# Designing a nanobody against a thioredoxin family protein

A surface that mixes charged and greasy side chains poses a double problem: a binder must cover the nonpolar parts while replacing the water it strips from the polar ones. The site here, on a thioredoxin family protein from Priestia megaterium, is such a surface. It combines a helix rich in acids with neighbouring strand and loop segments that offer backbone groups, methionines and arginines. All structures and binding effects below are model predictions, and experiments could show something different.

Target sequence (possibly one domain of the protein): MINITVFTQNNCRNCAPVKLYLNDITPTLENVEFKYVNLDEVLPEVKESYKAKHRLMAAPTILFFRNEHEMARTSGITAIDDFLDCLEYARNAK

Starting nanobody (VHH): QVQLQESGGGLVQPGGSLRLSCAASGTPFGISRMGWYRQAPGKERELVASIRYRRPPKYAESVEGRFTISRDNVKNTLYLQMNSLKPEDTAMYYCRDDNYGSWGQGTQVTVSS

A model of the two together, with the target as the first chain:
């Protein structure tokens, strides 16, 4: 089981294309669970907690967890090119 | 916490060679999109070479054929082999982990006769 958290924000040029890509491929993925978090739709203190805890530097940012441990991440528009590679790495890394 | 430390810079004559190293920690090094950037005085920082998981390296046109990027996933170290150095290669060279947005402190390369 790989838990995937997708952080987005309002007025984010790359968030829509990345979400469309993820929606297209999600049905083909096994043993994954998605969580979508728009940082502008949570309380300000929660937003700052997420940004501090995960060192979020760009939007969108996609984090890949196995057993609550961050195995990989990718961000921005390059996430479309890197997503499947990050997922493969998260599944197989020690 | 991602930490990157460059080394291997120095003063070299035109036509010479240097090998830069970047020791990485706190990153899933094998999957990260890693790169070497450089910044000459008065200029913007520019990409020199990049390497990503299971893809051929990419190079700036100005260094193609002279520089080689590589990495050692056992030692978590990124390398830049710089051959046939020219005065215009003089710059501060930085290692970057693009996935985490992390930069090293840089190592100076000076090519002068």
């Amino acid at each position: 089981m790989i838990n995937i958290t997708v952080f987005t924000q309002n007025n984010c040029r790359n968030c829509a294309p990345v979400k469309l890509y993820l929606n297209d491929i999600t049905p083909t993925l096994e043993n994954v669970e998605f969580k979508y978090v728009n940082l502008d739709e949570v309380l300000p203190e929660v937003k700052e907690s997420y940004k501090a805890k995960h060192r979020l530097m760009a939007a969108p940012t996609i984090l890949f967890f196995r057993n609550e441990h961050e195995m990989a991440r990718t961000s921005g528009i390059t996430a479309i090119d890197d997503f499947l590679d990050c997922l493969e790495y998260a599944r197989n890394a020690k | 916490q991602v930490q990157l430390q460059e080394s291997g810079g120095g003063l070299v004559q035109p036509g010479g060679s240097l090998r830069l190293s970047c020791a990485a920690s706190g990153t899933p090094f094998g999957i990260s999109r890693m790169g070497w950037y450089r910044q000459a005085p008065g200029k913007e920082r520019e990409l020199v070479a990049s390497i990503r998981y299971r893809r051929p390296p990419k190079y700036a046109e100005s260094v193609e054929g002279r520089f080689t990027i590589s990495r050692d996933n056992v030692k978590n170290t990124l390398y830049l082999q710089m051959n046939s150095l020219k005065p215009e290669d003089t710059a501060m060279y930085y290692c970057r982990d693009d996935n985490y947005g992390s930069w090293g402190q840089g190592t100076q390369v000076t090519v002068s006769s």

Numbering is sequential along each chain and follows no antibody scheme. The binder meets the target with its loops CDR1, CDR2 and CDR3. Each design is compared with the parent sequence, the best one found up to that point.

1. Binding strength for the Phe29Tyr variant is predicted to be lower than for the parent sequence. Binder Phe29, in CDR1, has no lasting contact with the target, and the variant cannot be placed reliably, so contacts do not explain the loss. Possibly the ring supports the loop from within, where an added hydroxyl is unwelcome.

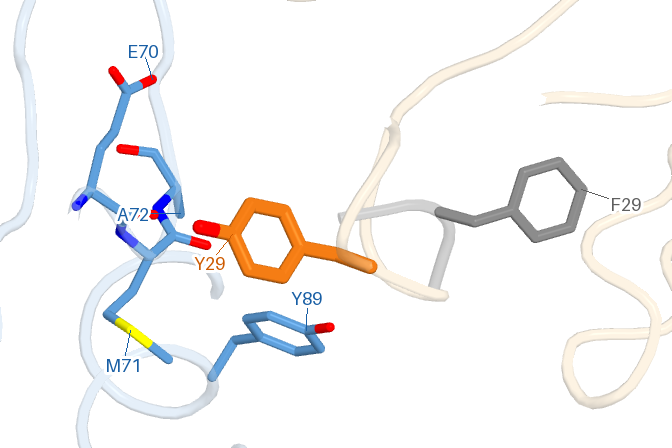
Phe29Tyr overlaid on the parent pose near target Glu70, Met71, Ala72 and Tyr89, with the old side chain gray, the new one orange and target residues blue. Here and below, any dashes link polar atoms that lie close in one sampled model; a bond that most other predictions lack is treated as absent in the text.

2. Relative to the parent sequence, Arg55Leu makes the nanobody a poorer binder in the model. Binder Arg55, in CDR2, forms a salt bridge with Asp85 on the target helix. Leucine has neither the charge nor the reach to replace it, which may be why no dependable binding geometry emerges.

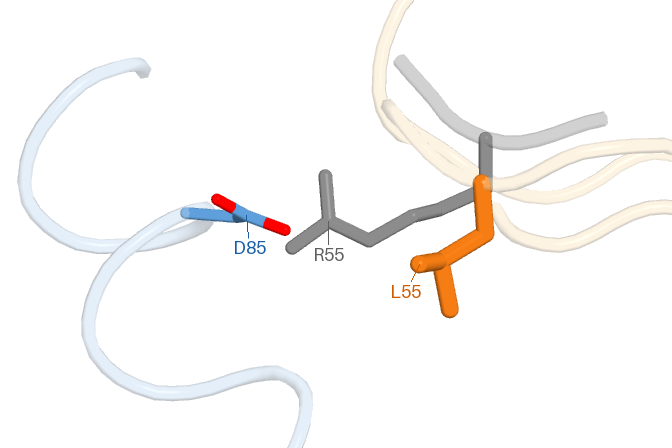
Binder Arg55Leu overlaid on the parent pose beside target Asp85.

3. For the Ile31Leu variant, predicted binding deteriorates sharply. Binder Ile31, in CDR1, nestles among target Ala72, Asp85, Cys86 and Tyr89, where strand meets helix. Leucine is similar in size and greasiness but branches one carbon farther from the backbone, and the variant finds no convincing pose. The niche appears to select for shape.

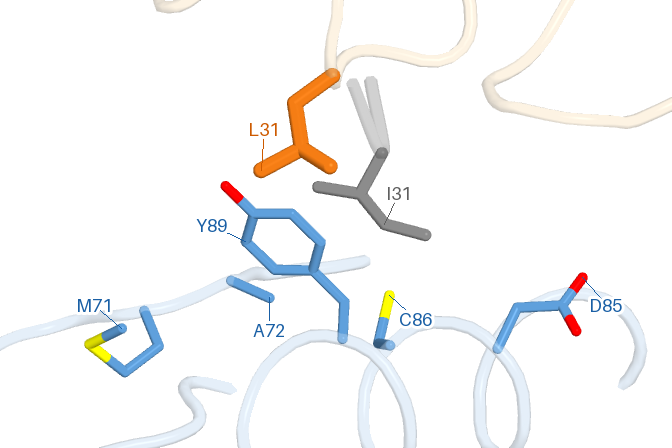
Ile31Leu among target Met71, Ala72, Asp85, Cys86 and Tyr89.

4. If the binder carries Tyr53Val, it is expected to bind the target less strongly. The ring of binder Tyr53, in CDR2, lies against target Asp85, whereas the valine variant has no reliable placement. A short, branched side chain probably cannot cover the helix as a broad ring does.

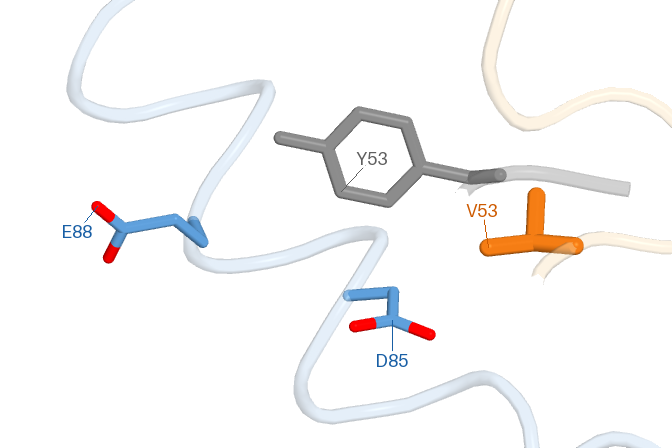
Tyr53Val near target Asp85 and Glu88.

5. Tyr100Gln makes little difference to predicted binding. Binder Tyr100, in CDR3, hydrogen-bonds to target Glu70 and rests against both Glu70 and Arg73. Glutamine keeps the Arg73 contact and hydrogen-bonds to the target's Arg55 instead. The exchange looks roughly even, suggesting that the ring is dispensable, and the parent retains tyrosine.

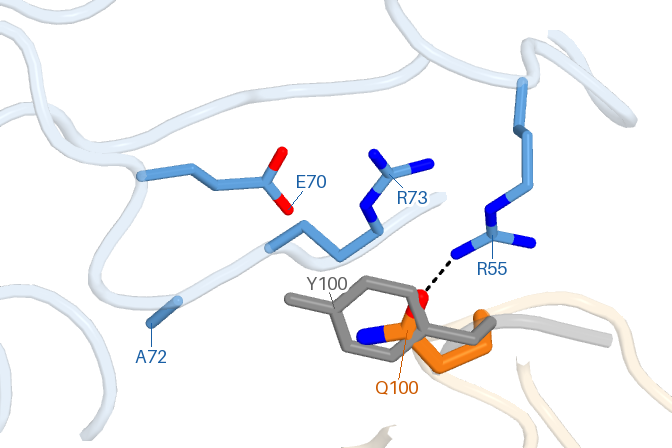
Tyr100Gln with target Arg55, Glu70, Ala72 and Arg73.

6. Binding strength for the Gly30Glu variant is predicted to be higher than for the parent sequence. Binder Gly30, in CDR1, only grazes target Tyr89, while glutamate settles against it, although binder Tyr100 stops leaning on target Glu70. Even a charged side chain has methylene groups that can cover an aromatic ring, and replacing glycine may also steady the loop. This design becomes the parent sequence.

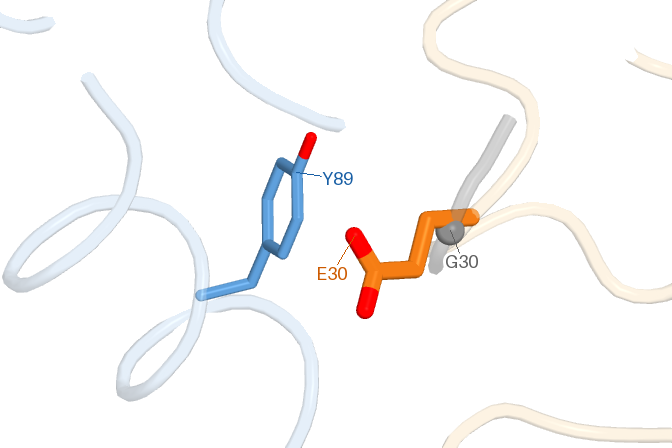
Gly30Glu beside target Tyr89.

7. Relative to the new parent, Tyr100Phe gives a roughly equivalent binder in the model. Removing the hydroxyl from this CDR3 residue abolishes the hydrogen bond to target Glu70 but preserves contact with target Arg73. As the glutamine variant also suggests, that bond seems to add little, perhaps because water can satisfy Glu70 equally well. Tyrosine stays.

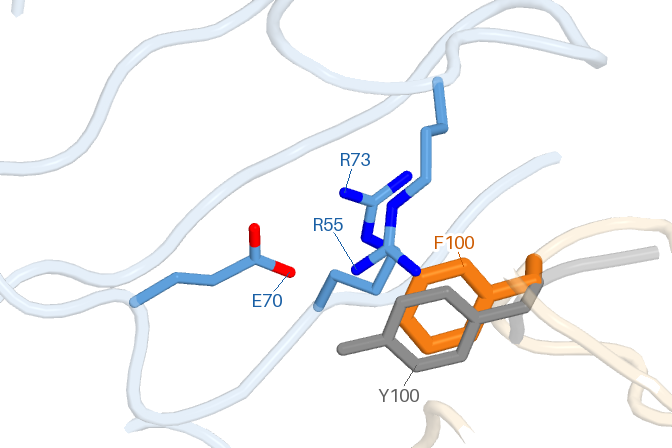
Tyr100Phe with target Arg55, Glu70 and Arg73.

8. For the Ser32Phe variant, computed binding deteriorates. Neither side chain at this CDR1 position touches the target consistently. Elsewhere, binder Pro28 gains contact with target Met71 and Tyr89, and binder Asn99 gains a backbone hydrogen bond to target Ser75, while binder Tyr100 loses its bond to Glu70. These shifts do not clearly explain the result, though the bulky ring may disturb the loop.

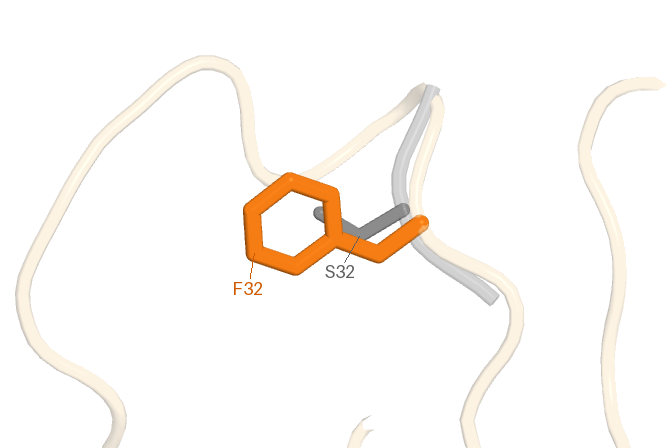
Ser32Phe, with no target residue near enough to be drawn.

9. With Asn99Met, the binder is expected to hold the target less strongly. Binder Asn99, in CDR3, sits against target Arg73 and hydrogen-bonds to its backbone. Methionine touches Arg73 and Asp82 but gives up that bond, and binder Glu30 leaves target Tyr89. Nonpolar contact seems a poor substitute where a strand offers a backbone group that needs a partner.

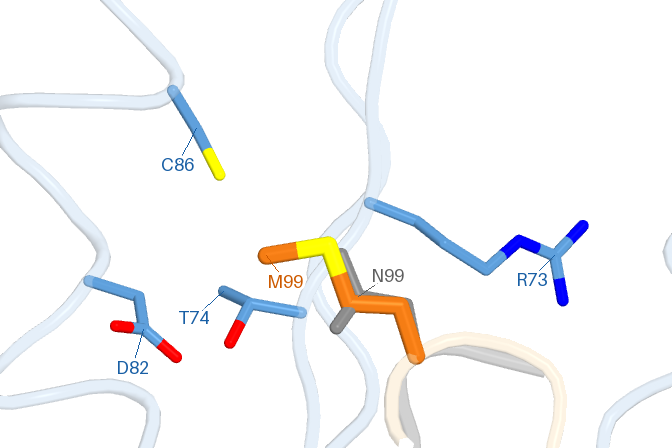
Asn99Met with target Arg73, Thr74, Asp82 and Cys86.

10. Arg33Tyr impairs predicted binding. Binder Arg33, in CDR1, lies along target Thr78 and forms a salt bridge with Asp82, whereas tyrosine makes no persistent contact. CDR2 also rearranges: binder Arg52 loses its links to the target's Asp81 backbone and Asp85, and binder Tyr53 leaves Tyr89. The CDR2 arginines find other contacts with target Thr78, Asp81 and Asp85, but these apparently cannot compensate.

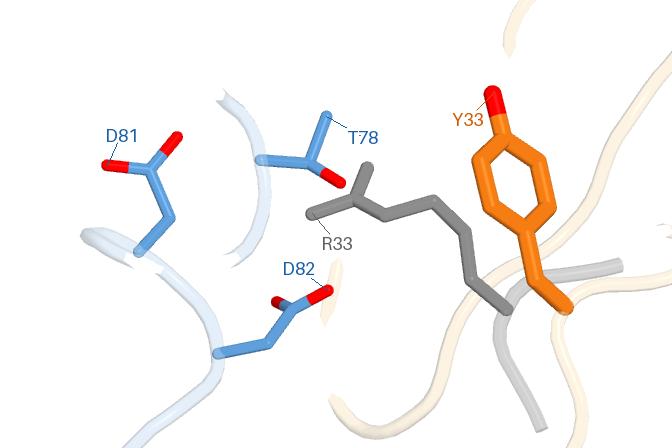
Arg33Tyr near target Thr78, Asp81 and Asp82.

11. Binding strength for the Arg33Ser variant is modelled as lower than for the parent sequence. Serine also fails to engage target Thr78 and Asp82, and binder Arg52 and Tyr53 suffer the same losses as before. Binder Arg55 now links to target Asp82 and the Asp81 backbone, and binder Tyr100 gains a backbone bond to the target's Arg55. Since small and large replacements both do worse, the likely cause is the missing arginine, more than crowding.

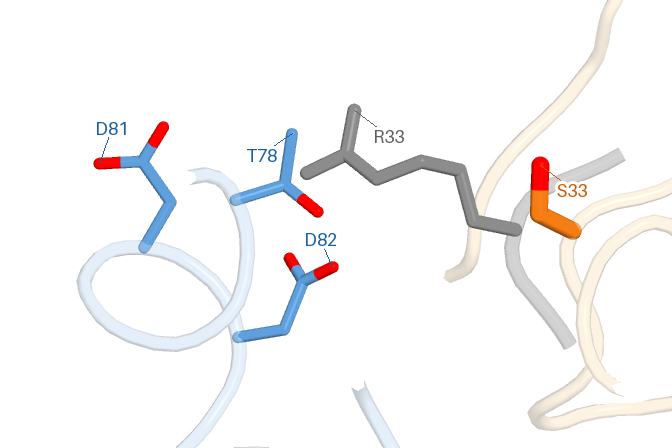
Arg33Ser near target Thr78, Asp81 and Asp82.

12. Relative to the parent sequence, Tyr100Arg makes the nanobody a much poorer binder in the model. Tyrosine's contacts with target Glu70 and Arg73 give way to an arrangement too uncertain to read. Because neutral glutamine and phenylalanine are tolerated here, charge is a plausible cause: the target's Arg55 and Arg73 could repel another arginine despite the nearby Glu70.

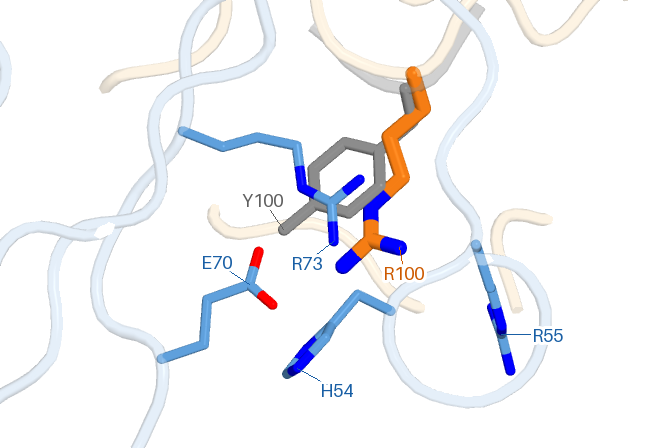
Tyr100Arg overlaid on the parent pose near target His54, Arg55, Glu70 and Arg73.

13. For the Tyr53Asn variant, predicted binding deteriorates greatly. In the current parent, binder Tyr53 rests against target Tyr89, and asparagine trades this for a hydrogen bond to Asp85. Binder Ile31 loses target Ala72, binder Pro28 reaches Tyr89, and the salt bridges of binder Arg52 and Arg54 reshuffle along the helix. Taken with valine, this suggests that the large ring helps seat the binder in a way that smaller residues, polar or not, cannot.

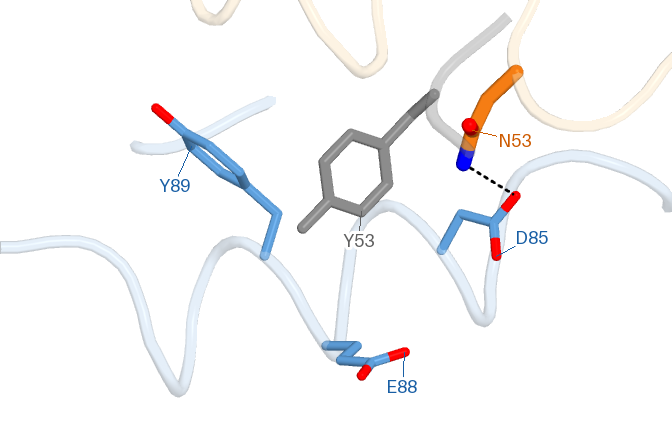
Tyr53Asn with target Asp85, Glu88 and Tyr89.

14. If Ile31Leu is made again, now alongside Glu30, the binder is expected to bind far less strongly. Isoleucine still fits among target Ala72, Asp85, Cys86 and Tyr89, and leucine again yields no trustworthy pose. Seeing this in both backgrounds strengthens the inference that the position of the branch matters.

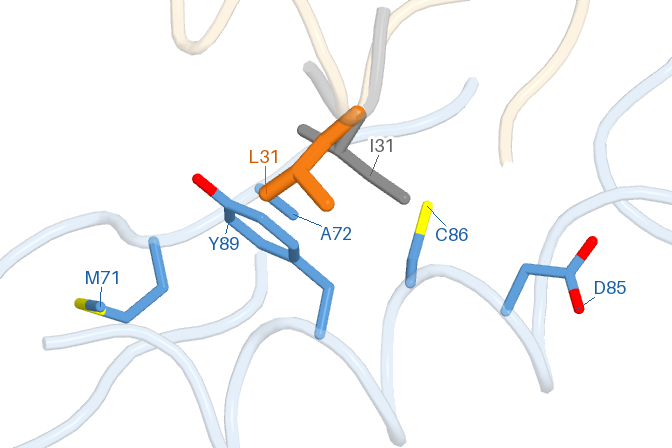
Ile31Leu overlaid on the parent pose among target Met71, Ala72, Asp85, Cys86 and Tyr89.

15. Arg33His weakens predicted binding. Histidine keeps the binder in touch with target Thr78 and both touches and hydrogen-bonds to Asp82, but that salt bridge is gone, as is the one between binder Arg54 and target Glu88. Histidine is shorter and mostly uncharged at neutral pH, so contact alone seems unable to replace arginine's positive charge and reach.

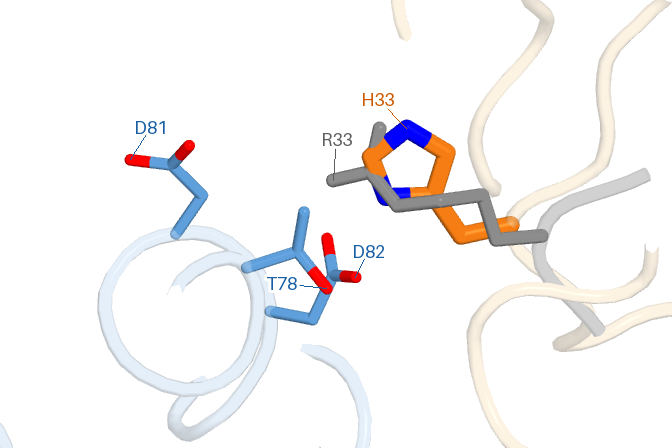
Arg33His with target Thr78, Asp81 and Asp82.

16. Binding strength for the Ile31Tyr variant is predicted to be far lower than for the parent sequence. The model cannot settle on a complex once a phenol ring replaces the isoleucine held among target Ala72, Asp85, Cys86 and Tyr89. A niche that seems to reject even leucine probably has no room for a larger, rigid group.

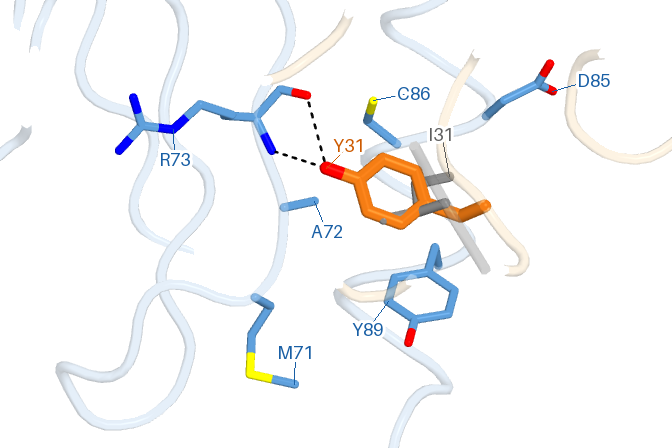
Ile31Tyr among target Met71, Ala72, Arg73, Asp85, Cys86 and Tyr89.

17. Relative to the parent sequence, Arg33Phe gives a much poorer binder in the model, with no dependable pose. Phenylalanine offers neither a charge nor a hydrogen bond to target Asp82, the arginine's partner. Tyrosine, serine and histidine each retain some polar character, which may be why their losses are smaller.

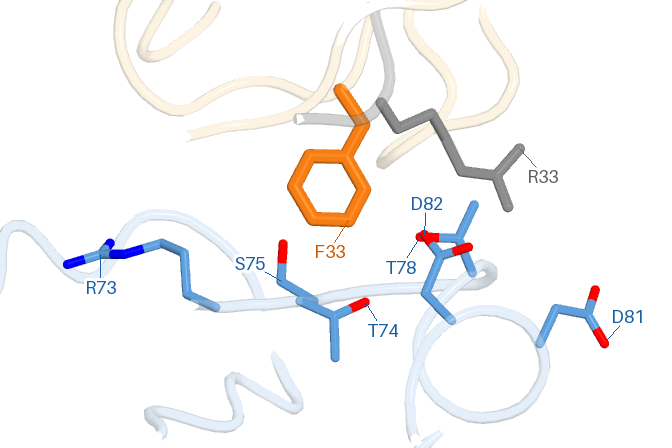
Arg33Phe near target Arg73, Thr74, Ser75, Thr78, Asp81 and Asp82.

18. For the Glu30Phe variant, modelled binding deteriorates. Phenylalanine touches target Tyr89 as glutamate does, and binder Pro28 joins it there. However, binder Tyr53 loses Tyr89, binder Ile31 loses target Ala72, and binder Arg52 loses its salt bridge to target Asp85. The position seems to benefit from a flexible side chain, whereas a rigid ring may displace its neighbours.

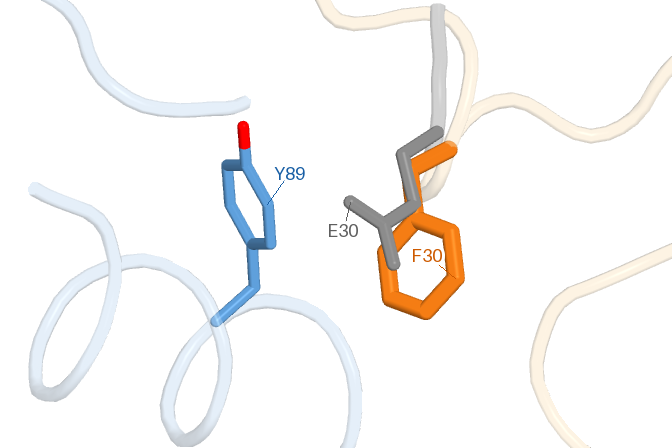
Glu30Phe beside target Tyr89.

19. If the binder carries Gly101Glu, it is expected to bind the target more strongly. Binder Gly101, in CDR3, has no regular contact with the target. Glutamate reaches target Met57, Ala58 and Ser75 and hydrogen-bonds to Ser75, while binder Arg33 adds a salt bridge to target Asp81. The gain plausibly comes from extending the interface with a side chain whose stem covers nonpolar surface and whose tip finds a polar partner. This mutation is kept.

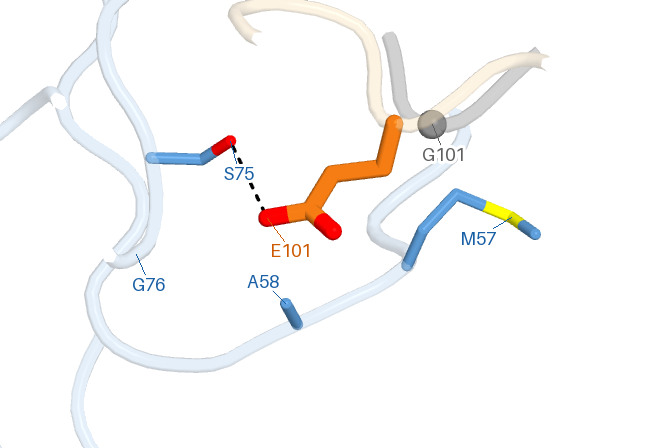
Gly101Glu with target Met57, Ala58, Ser75 and Gly76.

The best design overall is Gly30Glu/Gly101Glu. It is predicted to bind far better than the starting nanobody, although its modelled interface carries only moderate confidence.

Final sequence: QVQLQESGGGLVQPGGSLRLSCAASGTPFEISRMGWYRQAPGKERELVASIRYRRPPKYAESVEGRFTISRDNVKNTLYLQMNSLKPEDTAMYYCRDDNYESWGQGTQVTVSS

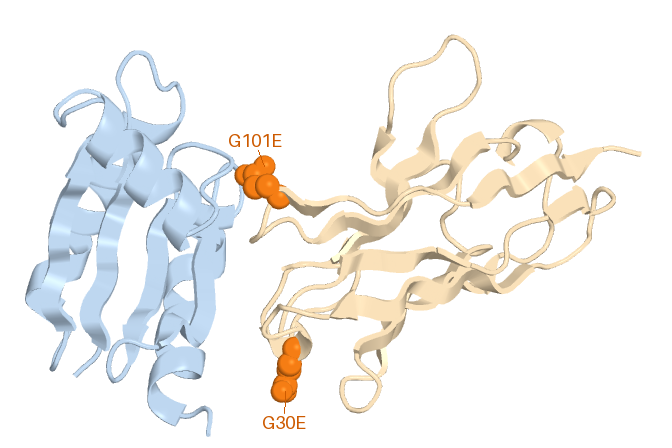
The whole final complex, with the target pale blue, the binder pale orange and the side chains that differ from the start as orange spheres.

On the target's acidic helix, the predictions favor arginines. Binder Arg33 pairs with target Asp81 and Asp82, and binder Arg55 with Asp85, and every uncharged replacement tried at these positions fares worse. Binder Arg52 and Arg54 pair with target Asp82 and Glu88, though neither is tested by mutation.

Around target Tyr89, the predictions favor a precise fit: isoleucine at binder position 31 for the niche shared with target Ala72, Asp85 and Cys86, a broad tyrosine ring at 53, and glutamate at 30 over glycine or phenylalanine. Along the target's strand and loops, they favor asparagine at binder position 99 to bond with the Arg73 backbone, and glutamate at 101 to reach Met57, Ala58 and Ser75. Binder position 100 accepts tyrosine, phenylalanine or glutamine against target Arg73.

The changes to avoid in the binder, according to the predictions, are removing the charge at 33 or 55, reshaping or enlarging 31, shrinking 53, making 99 nonpolar and putting arginine at 100. They also favor leaving binder Phe29 and Ser32 alone, even though neither has a lasting contact with the target.